A tryptophan, the only one in the target, stood on a strand within a site that also included phenylalanine-bearing helices and several acidic loops. The target was a BFN domain-containing protein from Actinomycetes, and the binder was a 72-residue minibinder with an N-terminal loop and two helices. All structures and effects on binding were a prediction model's estimates, presumably reasonable but never measured.

Target sequence: MREAEDMGQNMREVSVVGIRFEEPEYAPVLILHEKDGGRYVPIWIGASEAAAISLQQQGVQPGRPLTHDLVATLLETFSHPLEQVEIVGVSEGTFLAELVFEGRRVSARPSDAVAVALRTSSPVLVSREVLDEVGISLVEQGEEEVEAFREFLDQVSPDDFLGGGDAPREPGGRTS

Starting binder sequence: GLRFPGFKNKLIRLLYMFFIFGIYYEILQEQIEKYEKKGGKEAKERIKELKEIIERQDRLKTELMEIYKELQ

The predicted pose of the binder on its target:
Amino acid sequence: MREAEDMGQNMREVSVVGIRFEEPEYAPVLILHEKDGGRYVPIWIGASEAAAISLQQQGVQPGRPLTHDLVATLLETFSHPLEQVEIVGVSEGTFLAELVFEGRRVSARPSDAVAVALRTSSPVLVSREVLDEVGISLVEQGEEEVEAFREFLDQVSPDDFLGGGDAPREPGGRTS
Amino acid sequence: GLRFPGFKNKLIRLLYMFFIFGIYYEILQEQIEKYEKKGGKEAKERIKELKEIIERQDRLKTELMEIYKELQ
């Protein structure tokens, strides 16, 4: 059970890096990056939400407001500023997000929450638990990253993804 | 070293693998371009090694793609 006093220490601010389109289906992936660390959080999202995030980051102003623009306008119109967005949990690839207002929290998909946060210039945070579970560390560059990947390939086999119930071997760890 | 999330869902684990492959393909290509500009015998040997890593990745990716299609 999370308490309000623990939120500041249990939550890490992230930057919204952008959208990547990844195989196998050119699926859009929202990339978040821990500001005071090296971890990235990839979140698979829908195409319309990815477009909403991408357009906002590029500074594109569509002729008619998108749904997320309307949400931001409503928050402003009714004087309910979005304090922050929190990515609070993950279970088997499904992420849980909350829009945080004074005295209230509203559950939302991460994609919608982030799209609104970008429009309102509100911080986006990810729980330490989510970062620990799904964070990917890409802090090394150049030859060090290549060697880490080579070691990773040595440890992964297609058999790790066949059958049910068996856990695949974990890749080699990160050096700190 | 790379840390891979321990999801039990095989489909989701595969999606993370494909994400990793996309990132490292770009890193490997950037390193190859760096050594192509540098030139010389050692650079040519390193480029060969980098291309072999890409080839290993491509073979694994192909096999994982077939598994992914079966899980759909």
């Amino acid at each position: 059970m999370r308490e309000a006093e623990d939120m500041g220490q249990n939550m890490r601010e992230v930057s919204v890096v952008g959208i990547r389109f990844e195989e196998p289906e050119y699926a859009p992936v929202l990339i978040l990056h821990e500001k005071d660390g090296g971890r990235y959080v990839p979140i698979w999202i829908g195409a319309s939400e990815a477009a909403a995030i991408s357009l906002q980051q590029q500074g594109v102003q569509p002729g008619r407001p998108l749904t997320h623009d309307l949400v931001a306008t409503l928050l402003e119109t009714f004087s309910h500023p979005l304090e922050q967005v929190e990515i609070v949990g993950v279970s088997e690839g499904t992420f849980l997000a909350e829009l945080v207002f004074e005295g209230r929290r509203v559950s939302a998909r991460p994609s919608d929450a982030v799209a609104v946060a970008l429009r309102t210039s509100s911080p986006v945070l990810v729980s330490r638990e989510v970062l620990d579970e799904v964070g990917i560390s890409l802090v090394e560059q150049g030859e060090e990253e290549v060697e880490a990947f080579r070691e990773f390939l040595d440890q992964v086999s297609p058999d790790d993804f066949l059958g049910g119930g068996d856990a695949p071997r974990e890749p080699g760890g990160r050096t700190s | 070293g790379l840390r891979f999330p321990g999801f039990k869902n095989k489909l989701i684990r595969l999606l993370y693998m494909f994400f990793i492959f996309g990132i490292y393909y770009e890193i490997l290509q950037e390193q190859i371009e760096k050594y192509e500009k540098k030139g010389g015998k050692e650079a040519k040997e390193r480029i060969k090694e980098l291309k072999e890593i890409i080839e290993r990745q491509d073979r694994l990716k192909t096999e994982l793609m077939e598994i992914y299609k079966e899980l759909q």

Each design made replacements in the binder and was compared with the baseline, the best sequence up to that point. Below, replaced residues belong to the binder and the partners they touched belong to the target.

The first design, p.Leu2Phe + p.Lys8Ala, altered the N-terminal loop, where Leu2 lay against target Phe149 and Phe152 and Lys8 formed a backbone hydrogen bond with Glu92. Predicted binding was essentially unchanged, and the baseline stood. Phe2 touched only Phe152 and Ala8 had no lasting partner, suggesting that the lost contacts were dispensable here.

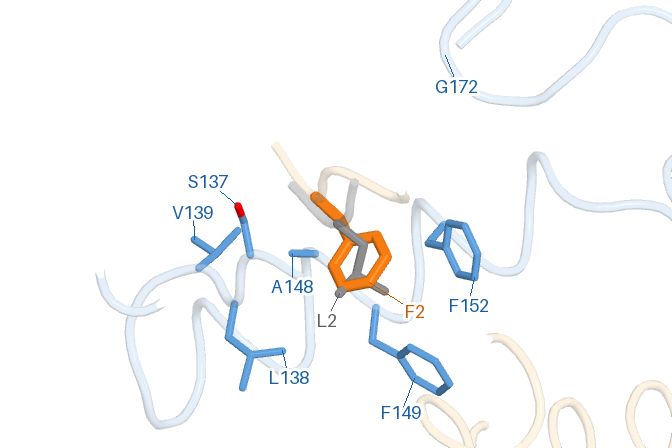
The p.Leu2Phe replacement near target Phe149 and Phe152, with the old side chain gray, the new one orange and target residues blue. The close-ups each come from a single predicted structure, whose polar contacts are dashed; the text follows the consensus of the predictions, so the two can differ.

In p.Ile23Met + p.Gln57Lys, the original helix 1 isoleucine had contacted target Arg20 and Leu138, and the helix 2 glutamine Phe149. This pair was predicted to improve binding and became the baseline. Met23 kept Leu138 and traded Arg20 for Tyr40, while Lys57 stayed against Phe149. A flexible methionine or added positive charge near an acidic target might have helped, but their effects were not separated.

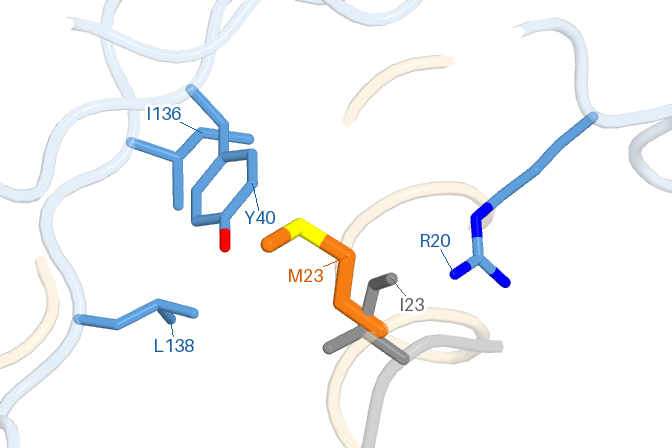
The p.Ile23Met replacement among target Arg20, Tyr40, Ile136 and Leu138.

The design p.Pro5Tyr + p.Phe18Lys changed a loop proline that grazed target Glu133 and a helix 1 phenylalanine resting on Pro24. It was predicted to impair binding and was discarded. Tyr5 found no steady partner, while Lys18 formed a salt bridge with Glu22 and touched Tyr26. Binder Lys61 lost its bridge to target Glu23, so the new ion pair may have brought no net gain.

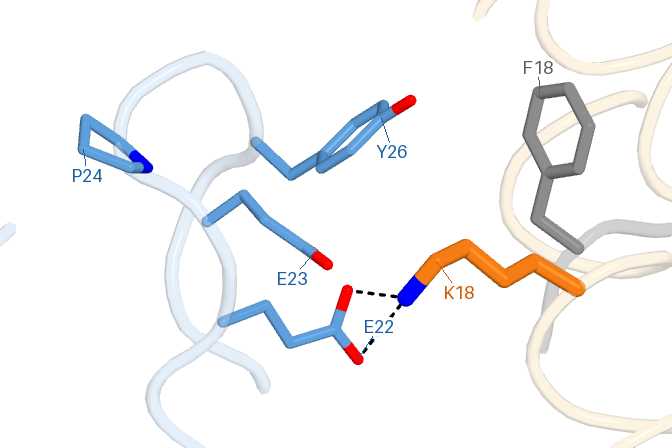
The p.Phe18Lys replacement beside target Glu22, Glu23, Pro24 and Tyr26.

Next came p.Phe4Ile + p.Lys10Pro. Loop residue Phe4 had lain against target Phe152 and Phe161, and Lys10, at the start of helix 1, against Gly164. Binding was predicted to improve greatly, and both replacements joined the baseline. Ile4 retained both phenylalanines, Pro10 met Phe161, and binder Phe7 gained contact with target Glu92 and Gly93. Proline suits the first turn of a helix and may have ordered the adjoining loop, although isoleucine could equally have fitted better.

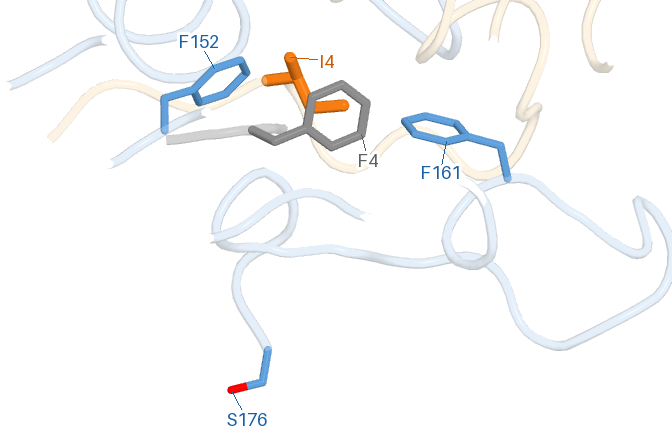
The p.Phe4Ile replacement with target Phe152 and Phe161.

For p.Leu14Met + p.Glu63Met, the starting contacts were helix 1 Leu14 with target Phe161 and helix 2 Glu63 with Pro158. The prediction barely moved, and neither was adopted. Each methionine kept its predecessor's partner, presumably because another flexible carbon chain could cover the same surface.

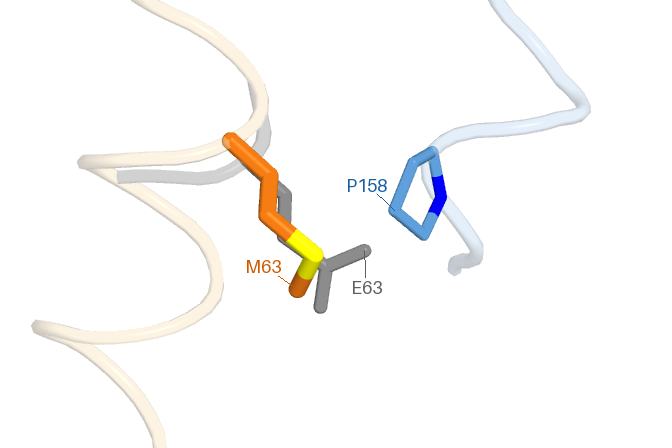
The p.Glu63Met replacement next to target Pro158.

The pair p.Lys8Trp + p.Leu64Asn replaced a loop lysine engaged with target Glu92 and a helix 2 leucine covering Pro158 and Phe161. It was predicted to impair binding severely and was rejected. The binder shifted, and Trp8 took over Gly93, Glu133 and Val134 from binder Phe7, also reaching target Val90 and hydrogen bonding to Glu133. Asn64 retained only Phe161. Competition between the aromatic rings, or a polar amide on a hydrophobic patch, could have been responsible.

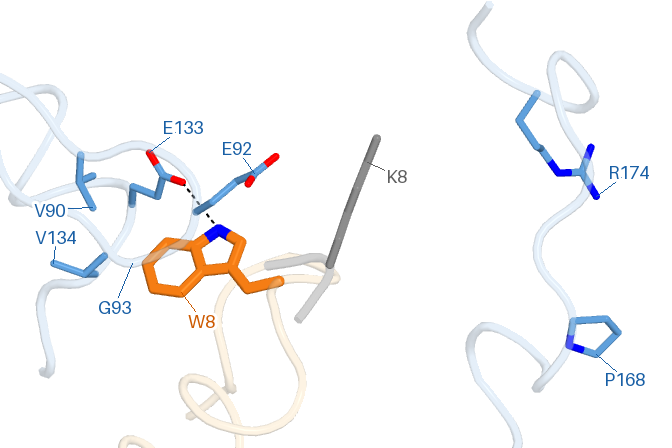
The p.Lys8Trp replacement among target Val90, Glu92, Gly93, Glu133 and Val134.

Both positions in p.Arg46Lys + p.Ile67Ala lay in helix 2, where Arg46 formed a salt bridge with target Glu143 and Ile67 touched Pro158 and Leu162. The changes were predicted to impair binding, so the baseline remained. Lys46 hardly reached Glu143, and Ala67 lost Pro158. Both side chains may have been too short for the original contacts.

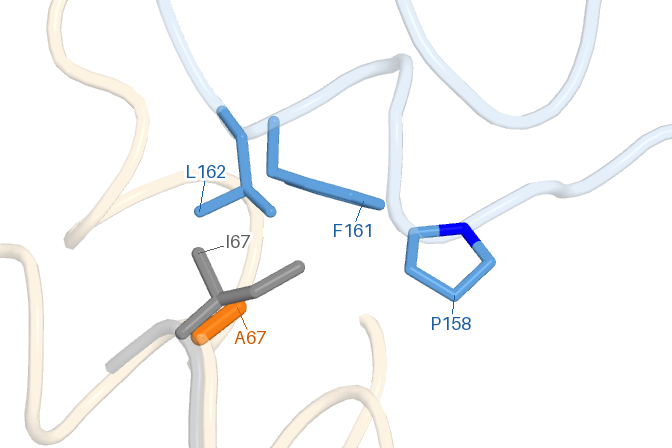
The p.Ile67Ala replacement near target Pro158, Phe161 and Leu162.

In p.Phe7Ile + p.Arg46Lys, the same arginine was changed alongside the loop phenylalanine spanning target Glu92, Gly93, Glu133 and Val134. This design was also predicted to impair binding and was dropped. Ile7 kept only Glu92, suggesting that a branched chain covered less than a flat ring. Lys46 again lacked the salt bridge, and in both lysine designs binder Gln31 lost its hydrogen bond to target Glu143.

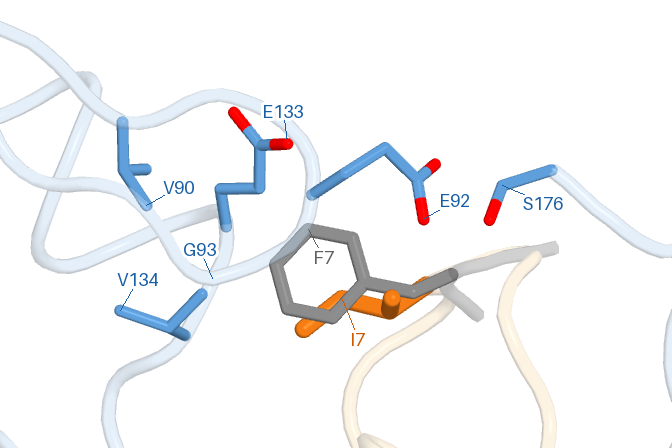
The p.Phe7Ile replacement with target Glu92, Gly93, Glu133 and Val134.

Before p.Arg3Phe + p.Tyr16Glu, loop residue Arg3 only brushed target Asp132, Glu133 and Phe152, whereas helix 1 Tyr16 sat against Pro42, Trp44 and Val134. The substitutions were predicted to impair binding sharply and were not kept. Phe3 had no stable contact, and Glu16 exchanged all of tyrosine's partners for Ile136. A carboxylate probably suited this nonpolar surface poorly, although the loss of arginine's charge may have contributed.

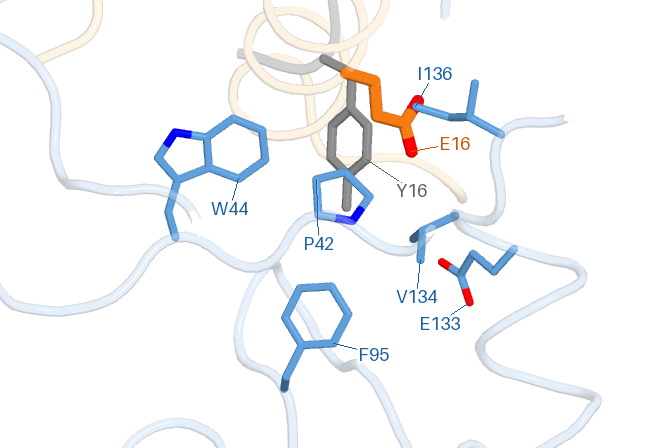
The p.Tyr16Glu replacement near target Pro42, Trp44, Val134 and Ile136.

The design p.Lys8Asp + p.Ile67Leu revisited the loop contact with target Glu92 and the helix 2 contacts with Pro158 and Leu162. Predicted binding was impaired, leaving the baseline in place. Asp8 sat close to the acidic Glu92 and Asp166, making repulsion plausible. Leu67, like alanine before it, missed Pro158, so shape may have mattered there as well as size.

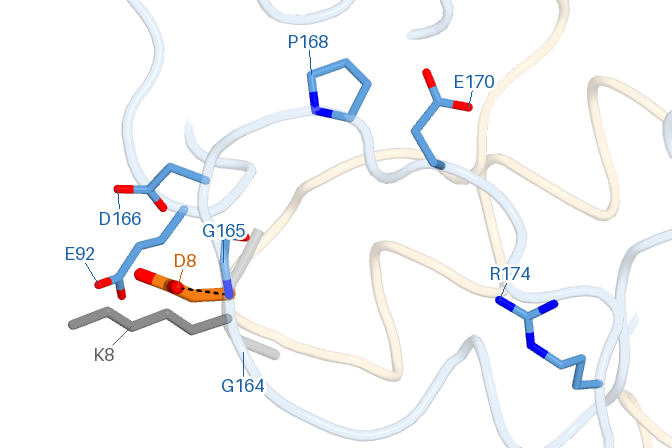
The p.Lys8Asp replacement near target Glu92 and Asp166.

With p.Leu14Pro + p.Arg46Met, the affected contacts were Leu14 on target Phe161 and the Arg46 bridge to Glu143. The pair was predicted to impair binding greatly and was set aside. Pro14 still touched Phe161, but Met46 had no steady partner and the binder's loop lost contacts with target Glu92. Besides the missing bridge, a proline beyond the first turn may have distorted helix 1.

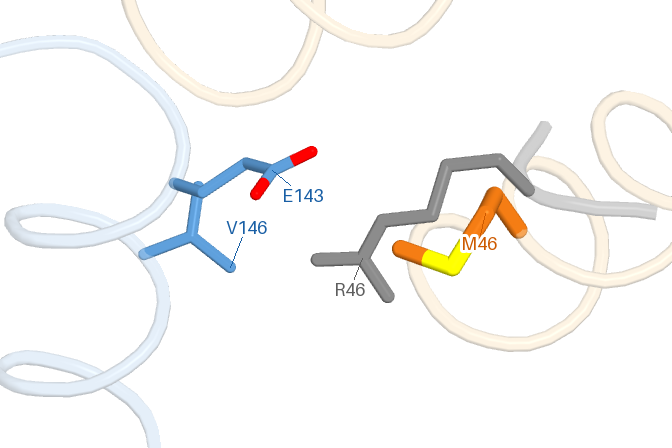
The p.Arg46Met replacement near target Glu143 and Val146.

Helix 1 carried both changes in p.Leu15Gln + p.Met23Ile. Leu15 had touched target Trp44, and Met23 now lay against Ile136 and Leu138. No appreciable change in binding was predicted, and the baseline was retained. Gln15 stayed on Trp44, while Ile23 resumed its original contacts with Arg20 and Leu138. Methionine therefore seemed inessential, hinting that binder Lys57 lay behind the earlier gain, unless Gln15 masked a loss.

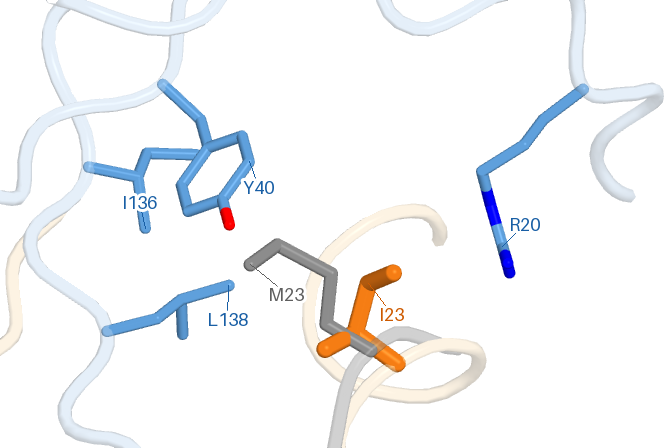
The p.Met23Ile replacement among target Arg20, Tyr40, Ile136 and Leu138.

The pair p.Ile4Ala + p.Leu64Lys altered two residues that shared target Phe161, with Ile4 also touching Phe152 and Leu64 also touching Pro158. A large impairment of binding was predicted, and the design was discarded. Ala4 kept only Phe152, and Lys64 merely grazed Val156 and Asp159. Withdrawing hydrophobic cover from Phe161 at both positions was a likely cause.

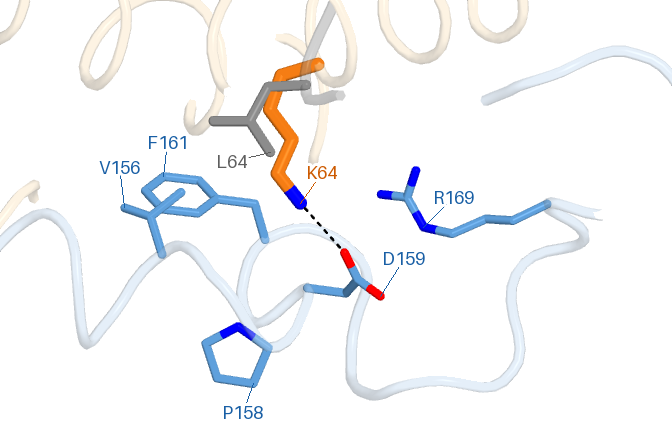
The p.Leu64Lys replacement near target Val156, Pro158, Asp159 and Phe161.

In p.Gly6Glu + p.Gln31Leu, the loop glycine had scarcely met target Gly173, while the helix 1 glutamine touched Gly142 and hydrogen bonded to Glu143. Binding was predicted to stay about the same, as did the baseline. Glu6 made no persistent contact, and Leu31 kept Gly142 without the hydrogen bond, which apparently contributed little.

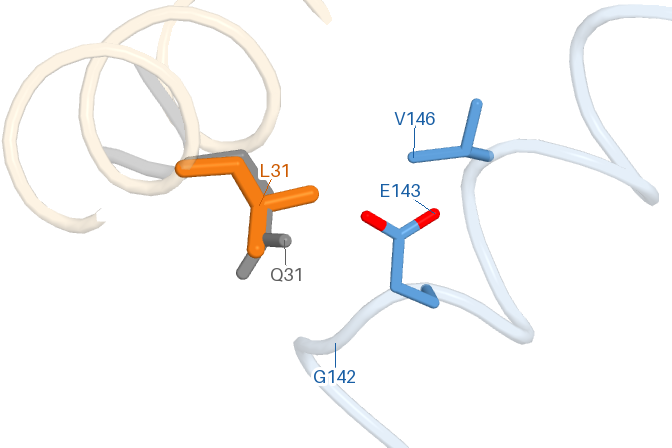
The p.Gln31Leu replacement beside target Gly142, Glu143 and Val146.

The design p.Phe7Ser + p.Tyr35His replaced the loop ring spanning target Glu92, Gly93, Glu133 and Val134, and a helix 1 tyrosine that both leaned on and hydrogen bonded to Glu143. It was predicted to impair binding and was not carried forward. Ser7 made only a hydrogen bond to Glu92, and His35 only one to Glu143. These bonds apparently did not make up for the lost packing.

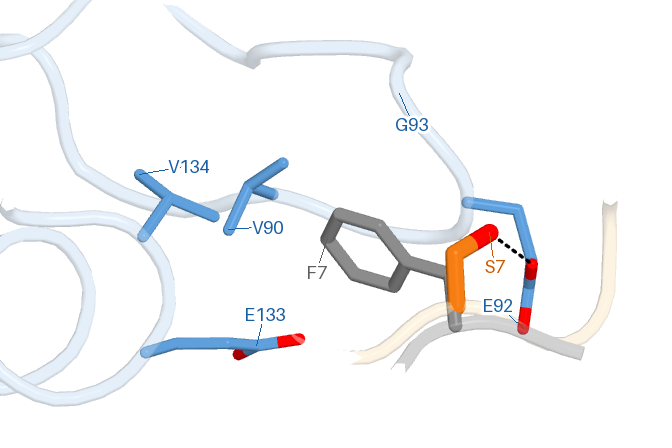
The p.Phe7Ser replacement near target Glu92, Gly93, Glu133 and Val134.

In p.Phe7Ser + p.Ile20Phe, the same loop change accompanied replacement of a helix 1 isoleucine nestled against target Ile136, Phe149 and Phe152. This combination was predicted to impair binding severely and was rejected. Ser7 had no lasting contact, and Phe20 retained only Ile136. The drop exceeded that of the other serine design, suggesting that a bulky ring fitted poorly at position 20.

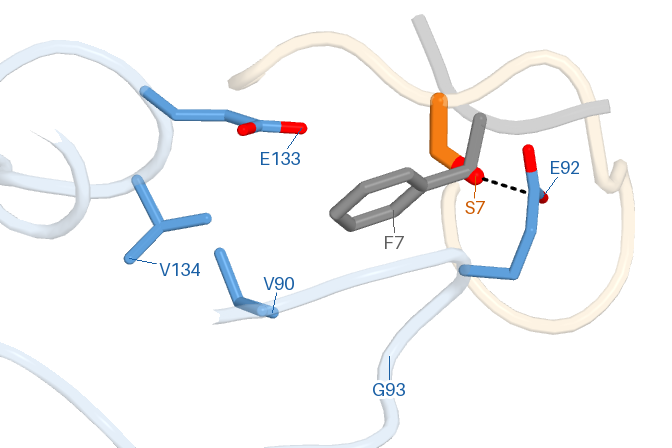
The p.Phe7Ser replacement, from the design with p.Ile20Phe, near target Val90, Glu92, Gly93 and Val134.

Within helix 1, p.Arg13His + p.Tyr16Phe changed an arginine that touched target Phe161 and hydrogen bonded to the Asp160 backbone, and the tyrosine on Pro42, Trp44 and Val134. The pair was predicted to impair binding and was not adopted. His13 touched Phe161 and Pro168 but lacked the hydrogen bond, while Phe16 kept its partners and added Ile136. The lost bond or charge may have mattered, but a role for the tyrosine hydroxyl was not excluded.

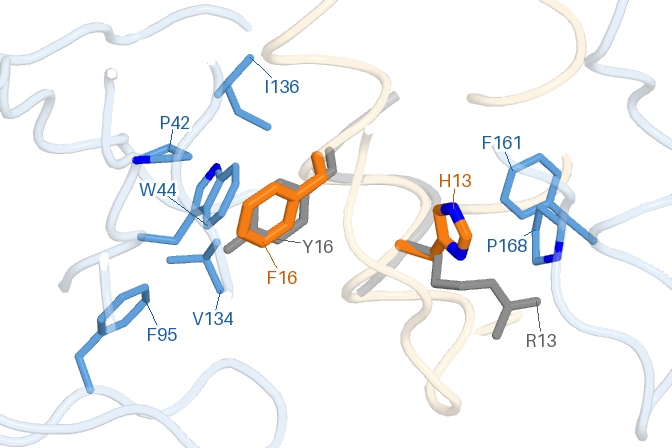
The p.Tyr16Phe and p.Arg13His replacements with target Pro42, Trp44, Val134, Ile136, Phe161 and Pro168.

The best design overall carried p.Phe4Ile + p.Lys10Pro + p.Ile23Met + p.Gln57Lys. It was predicted to improve binding greatly over the starting sequence, with a confidently modelled interface.

Final binder sequence: GLRIPGFKNPLIRLLYMFFIFGMYYEILQEQIEKYEKKGGKEAKERIKELKEIIERKDRLKTELMEIYKELQ

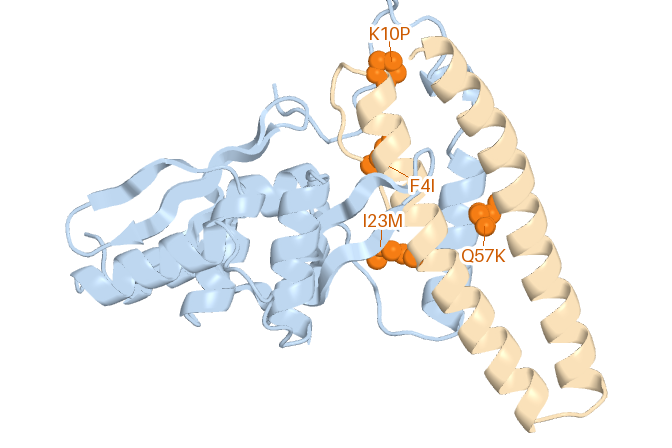
The whole final complex, with the target pale blue, the binder pale orange and side chains differing from the start shown as orange spheres.

Although paired replacements left individual contributions uncertain, the predictions favored broad hydrophobic coverage of this target. Target Phe149, Phe152, Pro158 and Phe161 were best served by aliphatic side chains at binder positions 4, 20, 64 and 67, with proline at 10 and lysine at 57. Aromatic rings were favored at binder position 7, over target Gly93 and Val134, and at 16, where tyrosine met target Pro42 and Trp44. Arginine was preferred at binder positions 13 and 46, facing the target's Asp160 backbone and Glu143, while positions 2, 6, 15, 23, 31 and 63 tolerated the alternatives tried.

The predictions disfavored binder designs with polar or charged residues at 18 or 64, acids at 8 or 16, bulky rings at 8 or 20, loss of the ring at 7, or proline within helix 1 at 14. Preserving well-fitted nonpolar contacts generally fared better than trading them for a new hydrogen bond or salt bridge.